Mutating a minibinder against a Leotiomycetes Mrr domain protein

The target is a restriction endonuclease type IV Mrr domain-containing protein from Leotiomycetes, possibly a single domain of it.

Target sequence: MPTSLPSFLEYASRVGLDVGSTTYVGTHYEYTVQCAFGRLGMSLKRIGGKSDYGIDLLGTWGLPSTSAGEPLKVLIQCKAMKQKLGPAVARELEGAFVGAPNGWRGAGVLGLLVSQNSATKGVREALGRSRWPMGYVLCTPEGKVLQMLWNRRAEQEGLEGMAVGLKYAGGGIAQKEVVLMWNGEAFNE

Starting binder sequence: MEEAKKLLKELKELSKKINTASDEEGVELRKKAKKIIFYLFANYPELKNIVFKVFINPDIEID

Modelled complex:
């Protein structure tokens, strides 16, 4: 029964899923993101589907800023499409906060938009204007995190003190992979 | 608070079923779970921590 990338791949092979289908590609990407973000310290579970708010993964993020208290909660929307995202997708993610605006004051919840492309100028501007704690992550279909950015509201919810560093992905590839640093030191576990 | 307790118990059961369902069998289960989660976010925002905990780990006690 799939609850992770390896179990999904085993299930897909056993039942012969169409690997070219948009449903397969989307589900595979969601599990790929789950796996990659686990290496960033997140514990995520799929809630799937394209119904209300478009949220695909939900879970917690154990940050140094929250080590003595409740971990930061994360709501994640994955977009597996190859096209770059426009700013309307950031507004779609904002809908995930609509249901409880007063109850989320100091709530420790972060919304992340995840895509296989770098953030466009429109997306960067929409995140910056948003009143909600939101970020953007470039995650390749292979599970490499290449870009991560967040807005001022997200810093206020727990990301103040975190910085994005870059390291080479290895193997002579010039592409740099994200390393998360807390107060100047890498903290990925 | 009877509505919230009932919904949390239902969410707990859905989360358990999701853990053992195939991805295709789980489509409807996850739709139901998502509706409950966001309904509780909207109507019982003080419960958001327990909603996350119950969905992530359905073996916790909510009594």
């Amino acid at each position: 029964m799939p609850t992770s990338l390896p179990s999904f791949l085993e299930y897909a092979s056993r039942v012969g899923l169409d690997v070219g289908s948009t449903t397969y590609v989307g589900t595979h990407y969601e599990y790929t993101v789950q796996c990659a973000f686990g290496r960033l310290g997140m514990s995520l579970k799929r809630i799937g589907g394209k119904s209300d708010y478009g949220i695909d993964l939900l879970g917690t993020w154990g940050l140094p800023s929250t080590s003595a208290g409740e971990p930061l909660k994360v709501l994640i929307q994955c977009k597996a499409m190859k096209q770059k995202l426009g700013p309307a997708v950031a507004r779609e993610l904002e809908g995930a906060f609509v249901g409880a605006p007063n109850g989320w004051r100091g709530a420790g919840v972060l919304g992340l938009l995840v895509s296989q492309n770098s953030a466009t100028k429109g997306v960067r501007e929409a995140l910056g204007r948003s009143r909600w704690p939101m970020g953007y992550v470039l995650c390749t279909p292979e599970g490499k995190v290449l870009q991560m950015l967040w807005n001022r509201r997200a810093e206020q919810e727990g990301l103040e003190g975190m910085a994005v560093g870059l390291k080479y992905a290895g193997g002579g590839i010039a592409q740099k992979e994200v390393v998360l640093m807390w107060n100047g030191e890498a903290f990925n576990e | 608070m009877e509505e919230a307790k009932k919904l949390l118990k239902e969410l707990k059961e859905l989360s358990k079923k999701i853990n053992t369902a195939s991805d295709e069998e789980g489509v409807e289960l996850r739709k139901k779970a998502k509706k409950i989660i966001f309904y509780l976010f909207a109507n019982y925002p003080e419960l958001k921590n327990i909603v996350f905990k119950v969905f992530i780990n359905p073996d916790i006690e909510i009594d």

All structures and binding effects here come from computation, not from experiment.

1. Q: The starting binder is the first working design, against which mutants are compared. What happens when it receives E24K, N49D and I56E? A: Predicted binding is reduced, and the mutant cannot be placed reliably on the target. In the working design, binder E24 grazes target Y11, binder N49 hydrogen-bonds to target K73, and binder I56 rests on the target's strand residues L58 and G59. A charge on that nonpolar patch may be costly, but the three mutations cannot be judged separately.

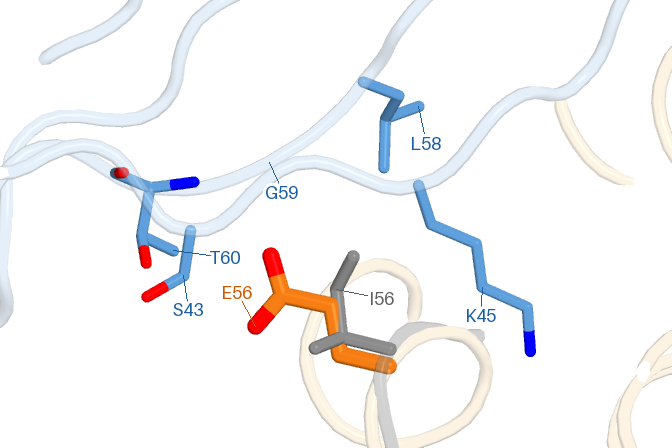
I56E, overlaid on the earlier pose near target S43, K45, L58, G59 and T60, with the old side chain gray, the new one orange and target residues blue. These views use one predicted model apiece and draw its polar contacts as dashes; the text counts only contacts that most of the models share.

2. Q: How does the binder fare with A42L and F55M? A: Predicted binding is reduced, with no dependable docked structure. Binder A42, on helix 2, only brushes target G99 and A100. Binder F55, on helix 3, lies against target K45, I47 and L58 and forms a backbone hydrogen bond to K45. Leucine may crowd the first site, or flexible methionine may fill the second less well than a flat ring.

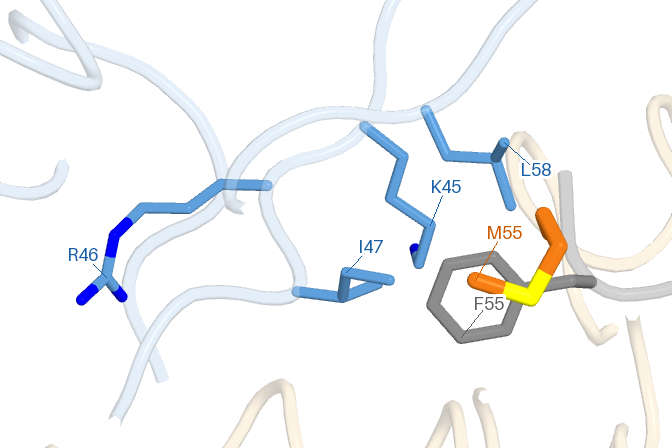
F55M beside target K45, R46, I47 and L58.

3. Q: What do F38A and F55L do together? A: They reduce predicted binding and leave the binder's position uncertain. Binder F38, on helix 2, normally covers target Y53, I55 and A96. Alanine removes that ring, while leucine at 55 offers less surface to target I47 and L58. Lost hydrophobic packing is a plausible cause, at either site or both.

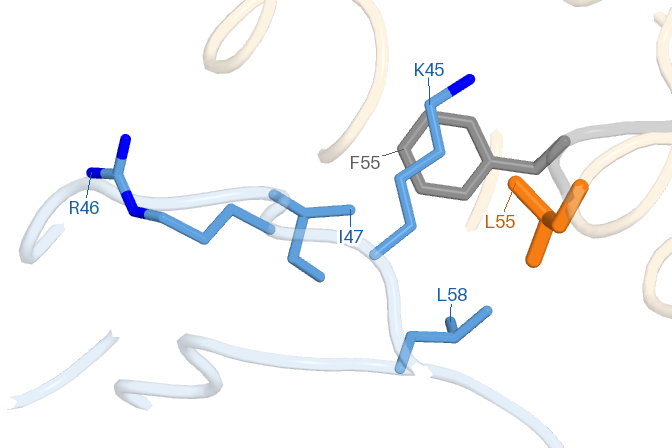
F55L, overlaid on the earlier pose near target K45, R46, I47 and L58.

4. Q: What is the effect of F41N with F52V? A: Predicted binding is reduced, and no trustworthy complex emerges. Binder F41, on helix 2, leans on target W104, and binder F52, on helix 3, sits over target L58, G59, K73 and L75. Polar asparagine may be a poor neighbour for tryptophan, and valine may be too short to span the strands.

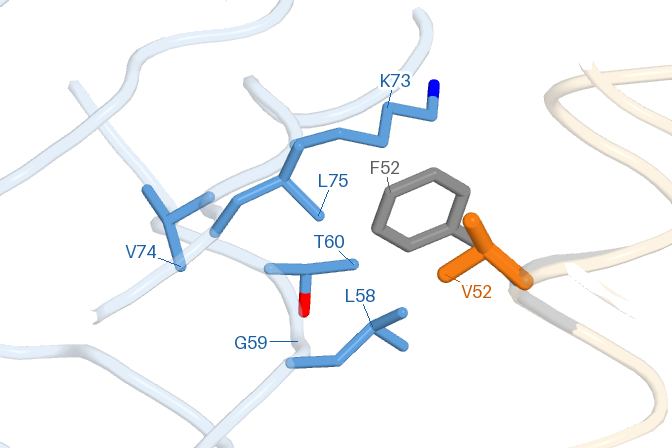
F52V, overlaid on the earlier pose near target L58, G59, T60, K73, V74 and L75.

5. Q: What does N49Y do on its own? A: This single mutation reduces predicted binding, and the mutant's placement is doubtful. The small amide of binder N49, on helix 3, both touches target K73 and hydrogen-bonds to it. Tyrosine is bulkier and carries its polar group much farther out, so it probably cannot keep that arrangement.

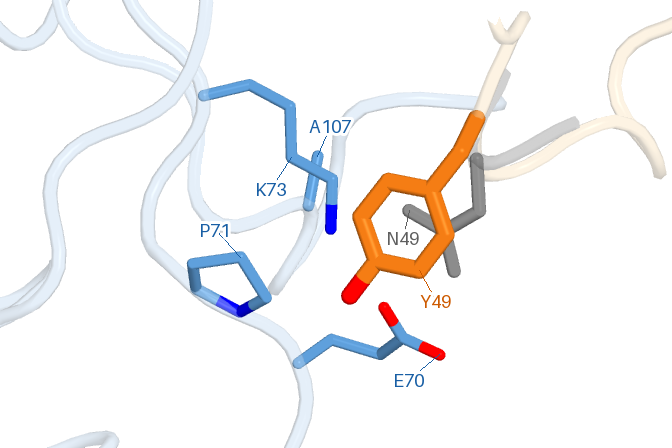
N49Y, overlaid on the earlier pose near target E70, P71, K73 and A107.

6. Q: How do F38H, F41L and F52L perform as a set? A: The result is reduced predicted binding, without a credible docking arrangement. Histidine brings polarity to the binder position facing target Y53, I55 and A96. The leucines remain hydrophobic but reshape the surfaces offered to target W104 and L58. With three phenylalanines replaced at once, no single site can take the blame.

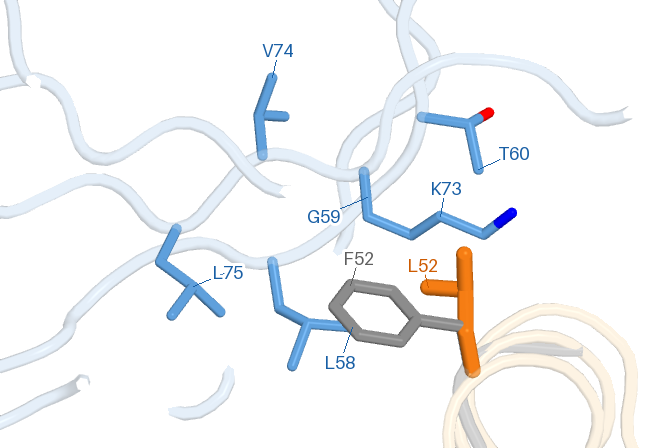
F52L, overlaid on the earlier pose near target L58, G59, T60, K73, V74 and L75.

7. Q: What if F38E is combined with N49Y? A: Predicted binding is reduced, and the binding mode is unresolved. Glutamate puts a charge where binder F38 meets a largely nonpolar target surface, and tyrosine replaces the amide that bonds to target K73. Since N49Y is already unfavorable alone, this mutant says little about position 38.

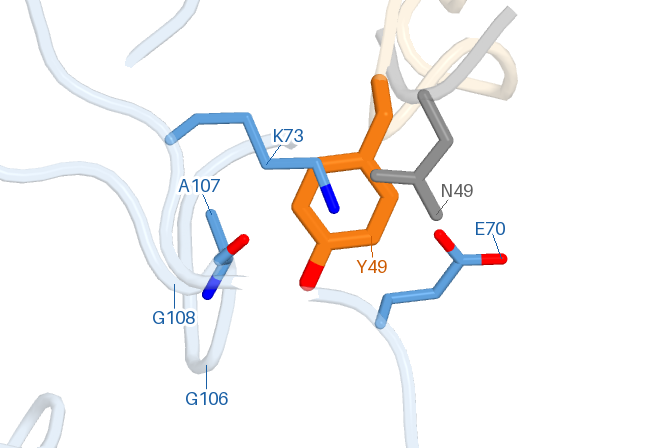
N49Y, overlaid on the earlier pose near target E70, K73, G106, A107 and G108.

8. Q: What follows from T20E? A: Predicted binding is essentially unchanged, and the starting binder remains the working design. Binder T20, on helix 1, just skims target M1, and glutamate finds no lasting partner. Elsewhere, binder I37 loses target L58, and binder F38 loses target I55 and A96, at no evident cost. Position 20 appears peripheral.

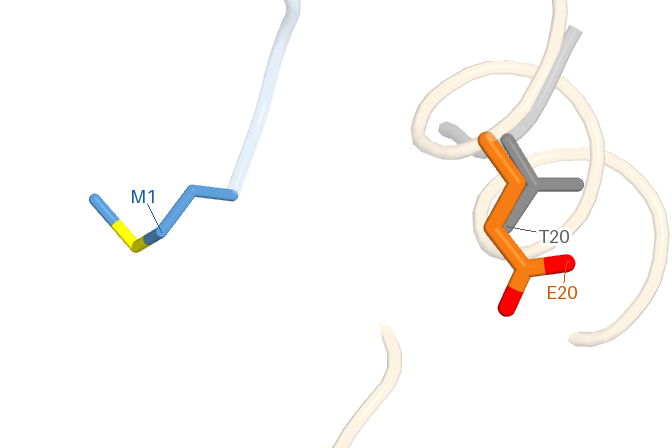
T20E beside target M1.

9. Q: What comes of pairing D23E with F52I? A: Predicted binding is improved, and this mutant becomes the working design. Binder D23, on helix 2, touches target P2 and Y11 and forms a salt bridge with target R46. Glutamate, one carbon longer, keeps these, reaches target F8, and adds a hydrogen bond to Y31 and a backbone hydrogen bond with Y11. Binder I52 keeps target L58, G59 and K73, exchanging L75 for W104. The longer reach of the acid is an attractive explanation, but either mutation could supply the gain.

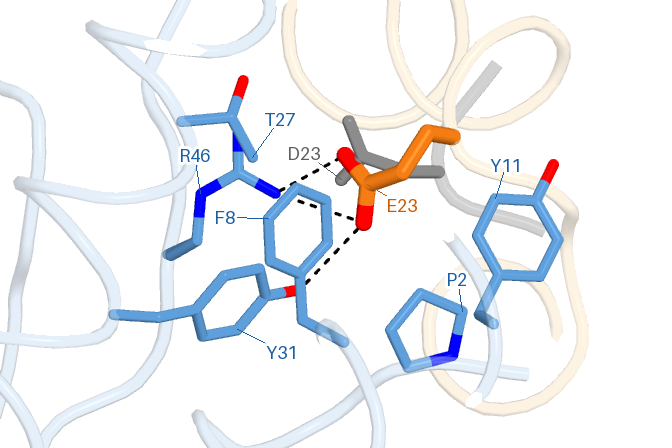
D23E among target P2, F8, Y11, T27, Y31 and R46.

10. Q: How does the working design respond to S15E and F41V? A: Its predicted binding is reduced, and the binder docks differently. Binder S15, on helix 1, hydrogen-bonds to target K45, whereas E15 forms a salt bridge with target K73. Binder residue 41 moves from target W104 to I47. A new salt bridge need not help when the whole binder shifts, although this pair does not reveal which mutation drives the move.

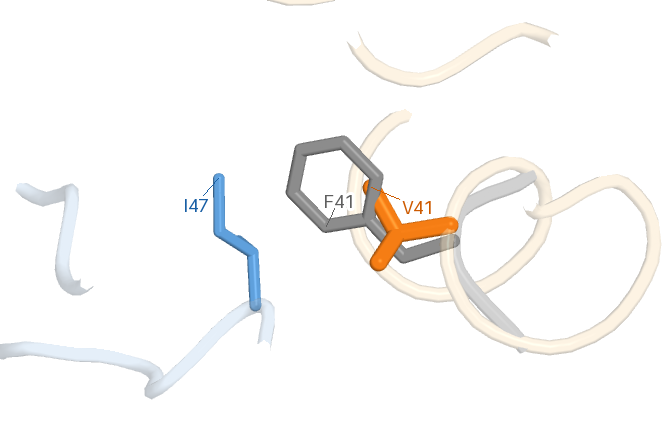
F41V near target I47, with the old binder laid onto the new pose.

11. Q: What happens with S22A and E23K? A: Predicted binding is greatly reduced, and the mutant has no reliable placement. Binder S22, in the loop before helix 2, touches target Y11. Lysine at 23 replaces the acid that pairs with target R46 and hydrogen-bonds to Y31. Repulsion from the arginine is a likely cause, though S22A may contribute.

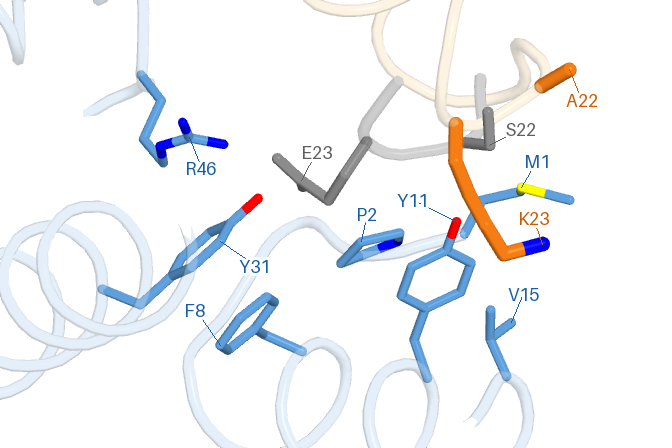
E23K and S22A, overlaid on the earlier pose near target P2, F8, Y11, Y31 and R46.

12. Q: What do E23D, K34I and K48Y do in combination? A: Predicted binding is sharply reduced, with the docking left in doubt. Aspartate shortens the acid facing target R46. Isoleucine cannot reproduce the hydrogen bonds from binder K34 to the backbone of target D52 and I55. Tyrosine puts a ring where binder K48 touches target K73 and bonds to the backbone of A107. The starting binder docks with D23, so that reversal alone probably does not explain the loss.

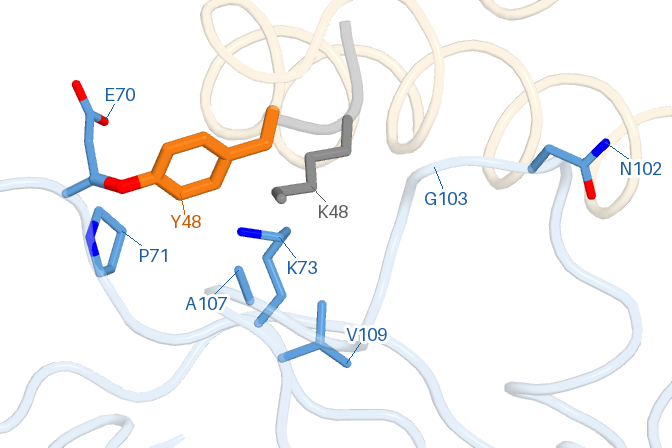
K48Y near target E70, P71, K73, N102, G103, A107 and V109.

13. Q: How does a mutant with T20L, F41W and K48A compare? A: It shows improved predicted binding and takes over as the working design. Binder L20, like threonine, hardly reaches target M1. Binder W41 keeps target W104 and extends to L58 and L75. Binder A48 still touches target K73 but gives up the bond to A107. Added nonpolar contact may help, as may removing a positive charge beside K73, but neither is tested alone.

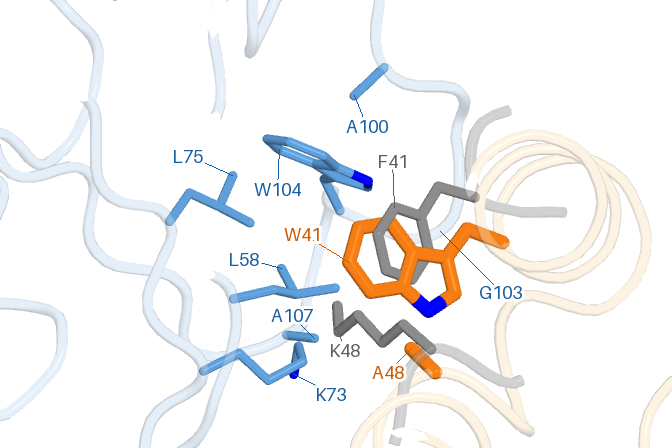
F41W and K48A among target L58, K73, L75, A100, G103, W104 and A107.

14. Q: What is the effect of K9Y with N19D, both on helix 1? A: Predicted binding is improved, so both are carried into the working design. Binder position 9 has no persistent target contact as either lysine or tyrosine. Binder residue 19 stays against target T3, and its hydrogen bond to target K45 becomes a salt bridge. That charge pairing is the more direct explanation, though an indirect effect of K9Y remains possible.

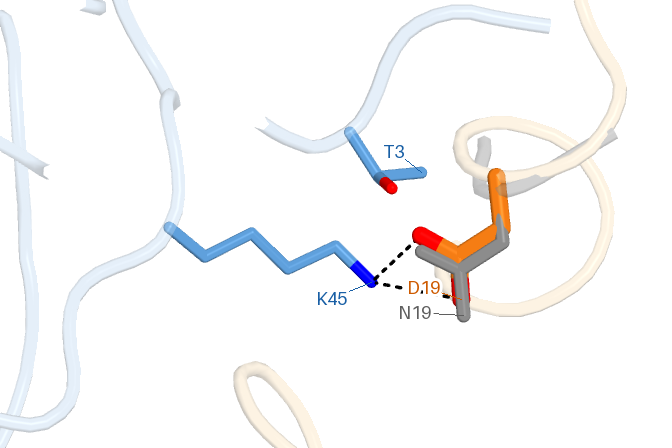
N19D beside target T3 and K45.

15. Q: What results from S15L and W41A? A: Predicted binding is reduced by a wide margin. Binder L15 loses the hydrogen bonds that serine makes to target K45. Binder D19 also loses its salt bridge to that lysine, and binder E23 leaves target P2 and F8. Binder A41 gives up target L75 but keeps W104, touches P101 and forms a backbone hydrogen bond with G103. The disruption around K45 points toward S15L, without clearing W41A.

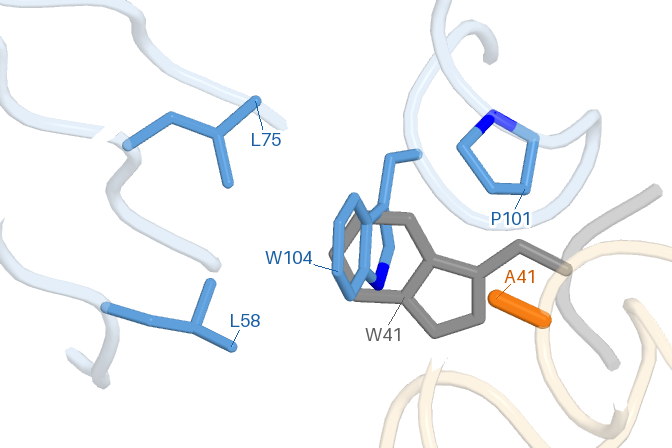
W41A near target L58, L75, P101 and W104.

16. Q: What does W41V do on its own? A: It improves predicted binding and is kept in the working design. Binder V41 leaves target L75, retains W104 and meets A100 and G103. Binder F38 regains target A96, binder A42 settles against A100, and binder A21 forms a backbone hydrogen bond with target M1. A compact side chain may let helix 2 sit closer to the target. The result also suggests that S15E, rather than valine, hurt mutant 10, although the backgrounds differ.

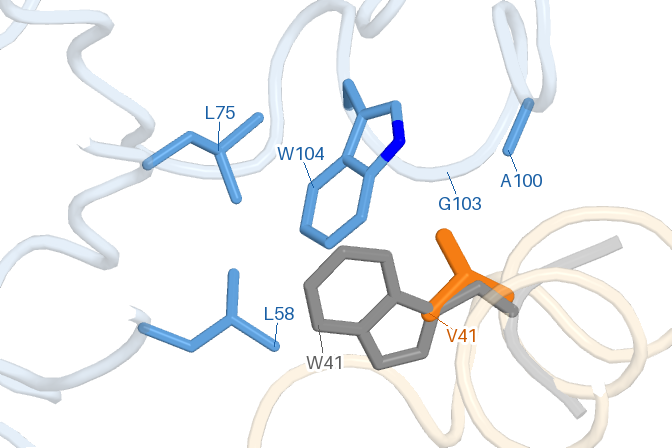
W41V among target L58, L75, A100, G103 and W104.

Mutant 16 is the best design overall, carrying K9Y, N19D, T20L, D23E, F41V, K48A and F52I relative to the start. Its predicted binding is greatly improved over the starting binder's, and its interface is modelled with confidence.

Final binder sequence: MEEAKKLLYELKELSKKIDLASEEEGVELRKKAKKIIFYLVANYPELANIVIKVFINPDIEID

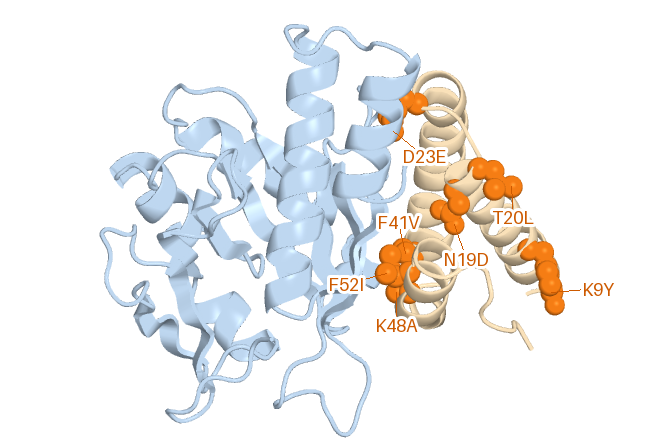
The whole final complex, with the target pale blue, the binder pale orange and side chains that differ from the start as orange spheres.

What does this target want from a binder? The predictions favor acids facing its basic strand residues: binder D19 for target K45, and binder E23 for target R46, with enough length to reach Y31. They also favor keeping a small hydrogen-bonding serine at binder 15 for target K45, asparagine at binder 49 for target K73, and lysine at binder 34 for the target loop backbone at D52 and I55.

For the nonpolar surface, the predictions favor binder F38 against target Y53, A96 and W104, and binder F55 against target I47 and L58. Compact, branched side chains complete it: binder V41 beside target A100, G103 and W104, and binder I52 over target G59, K73 and W104. Alanine is sufficient at binder 48, while positions 9 and 20 make little direct contact.

The predictions argue against tyrosine at binder 49, a positive charge at 23, replacing S15, F38 or F55, and placing charges on the nonpolar patches. Only the N49Y warning rests on a single mutation, and the others are inferred from combinations.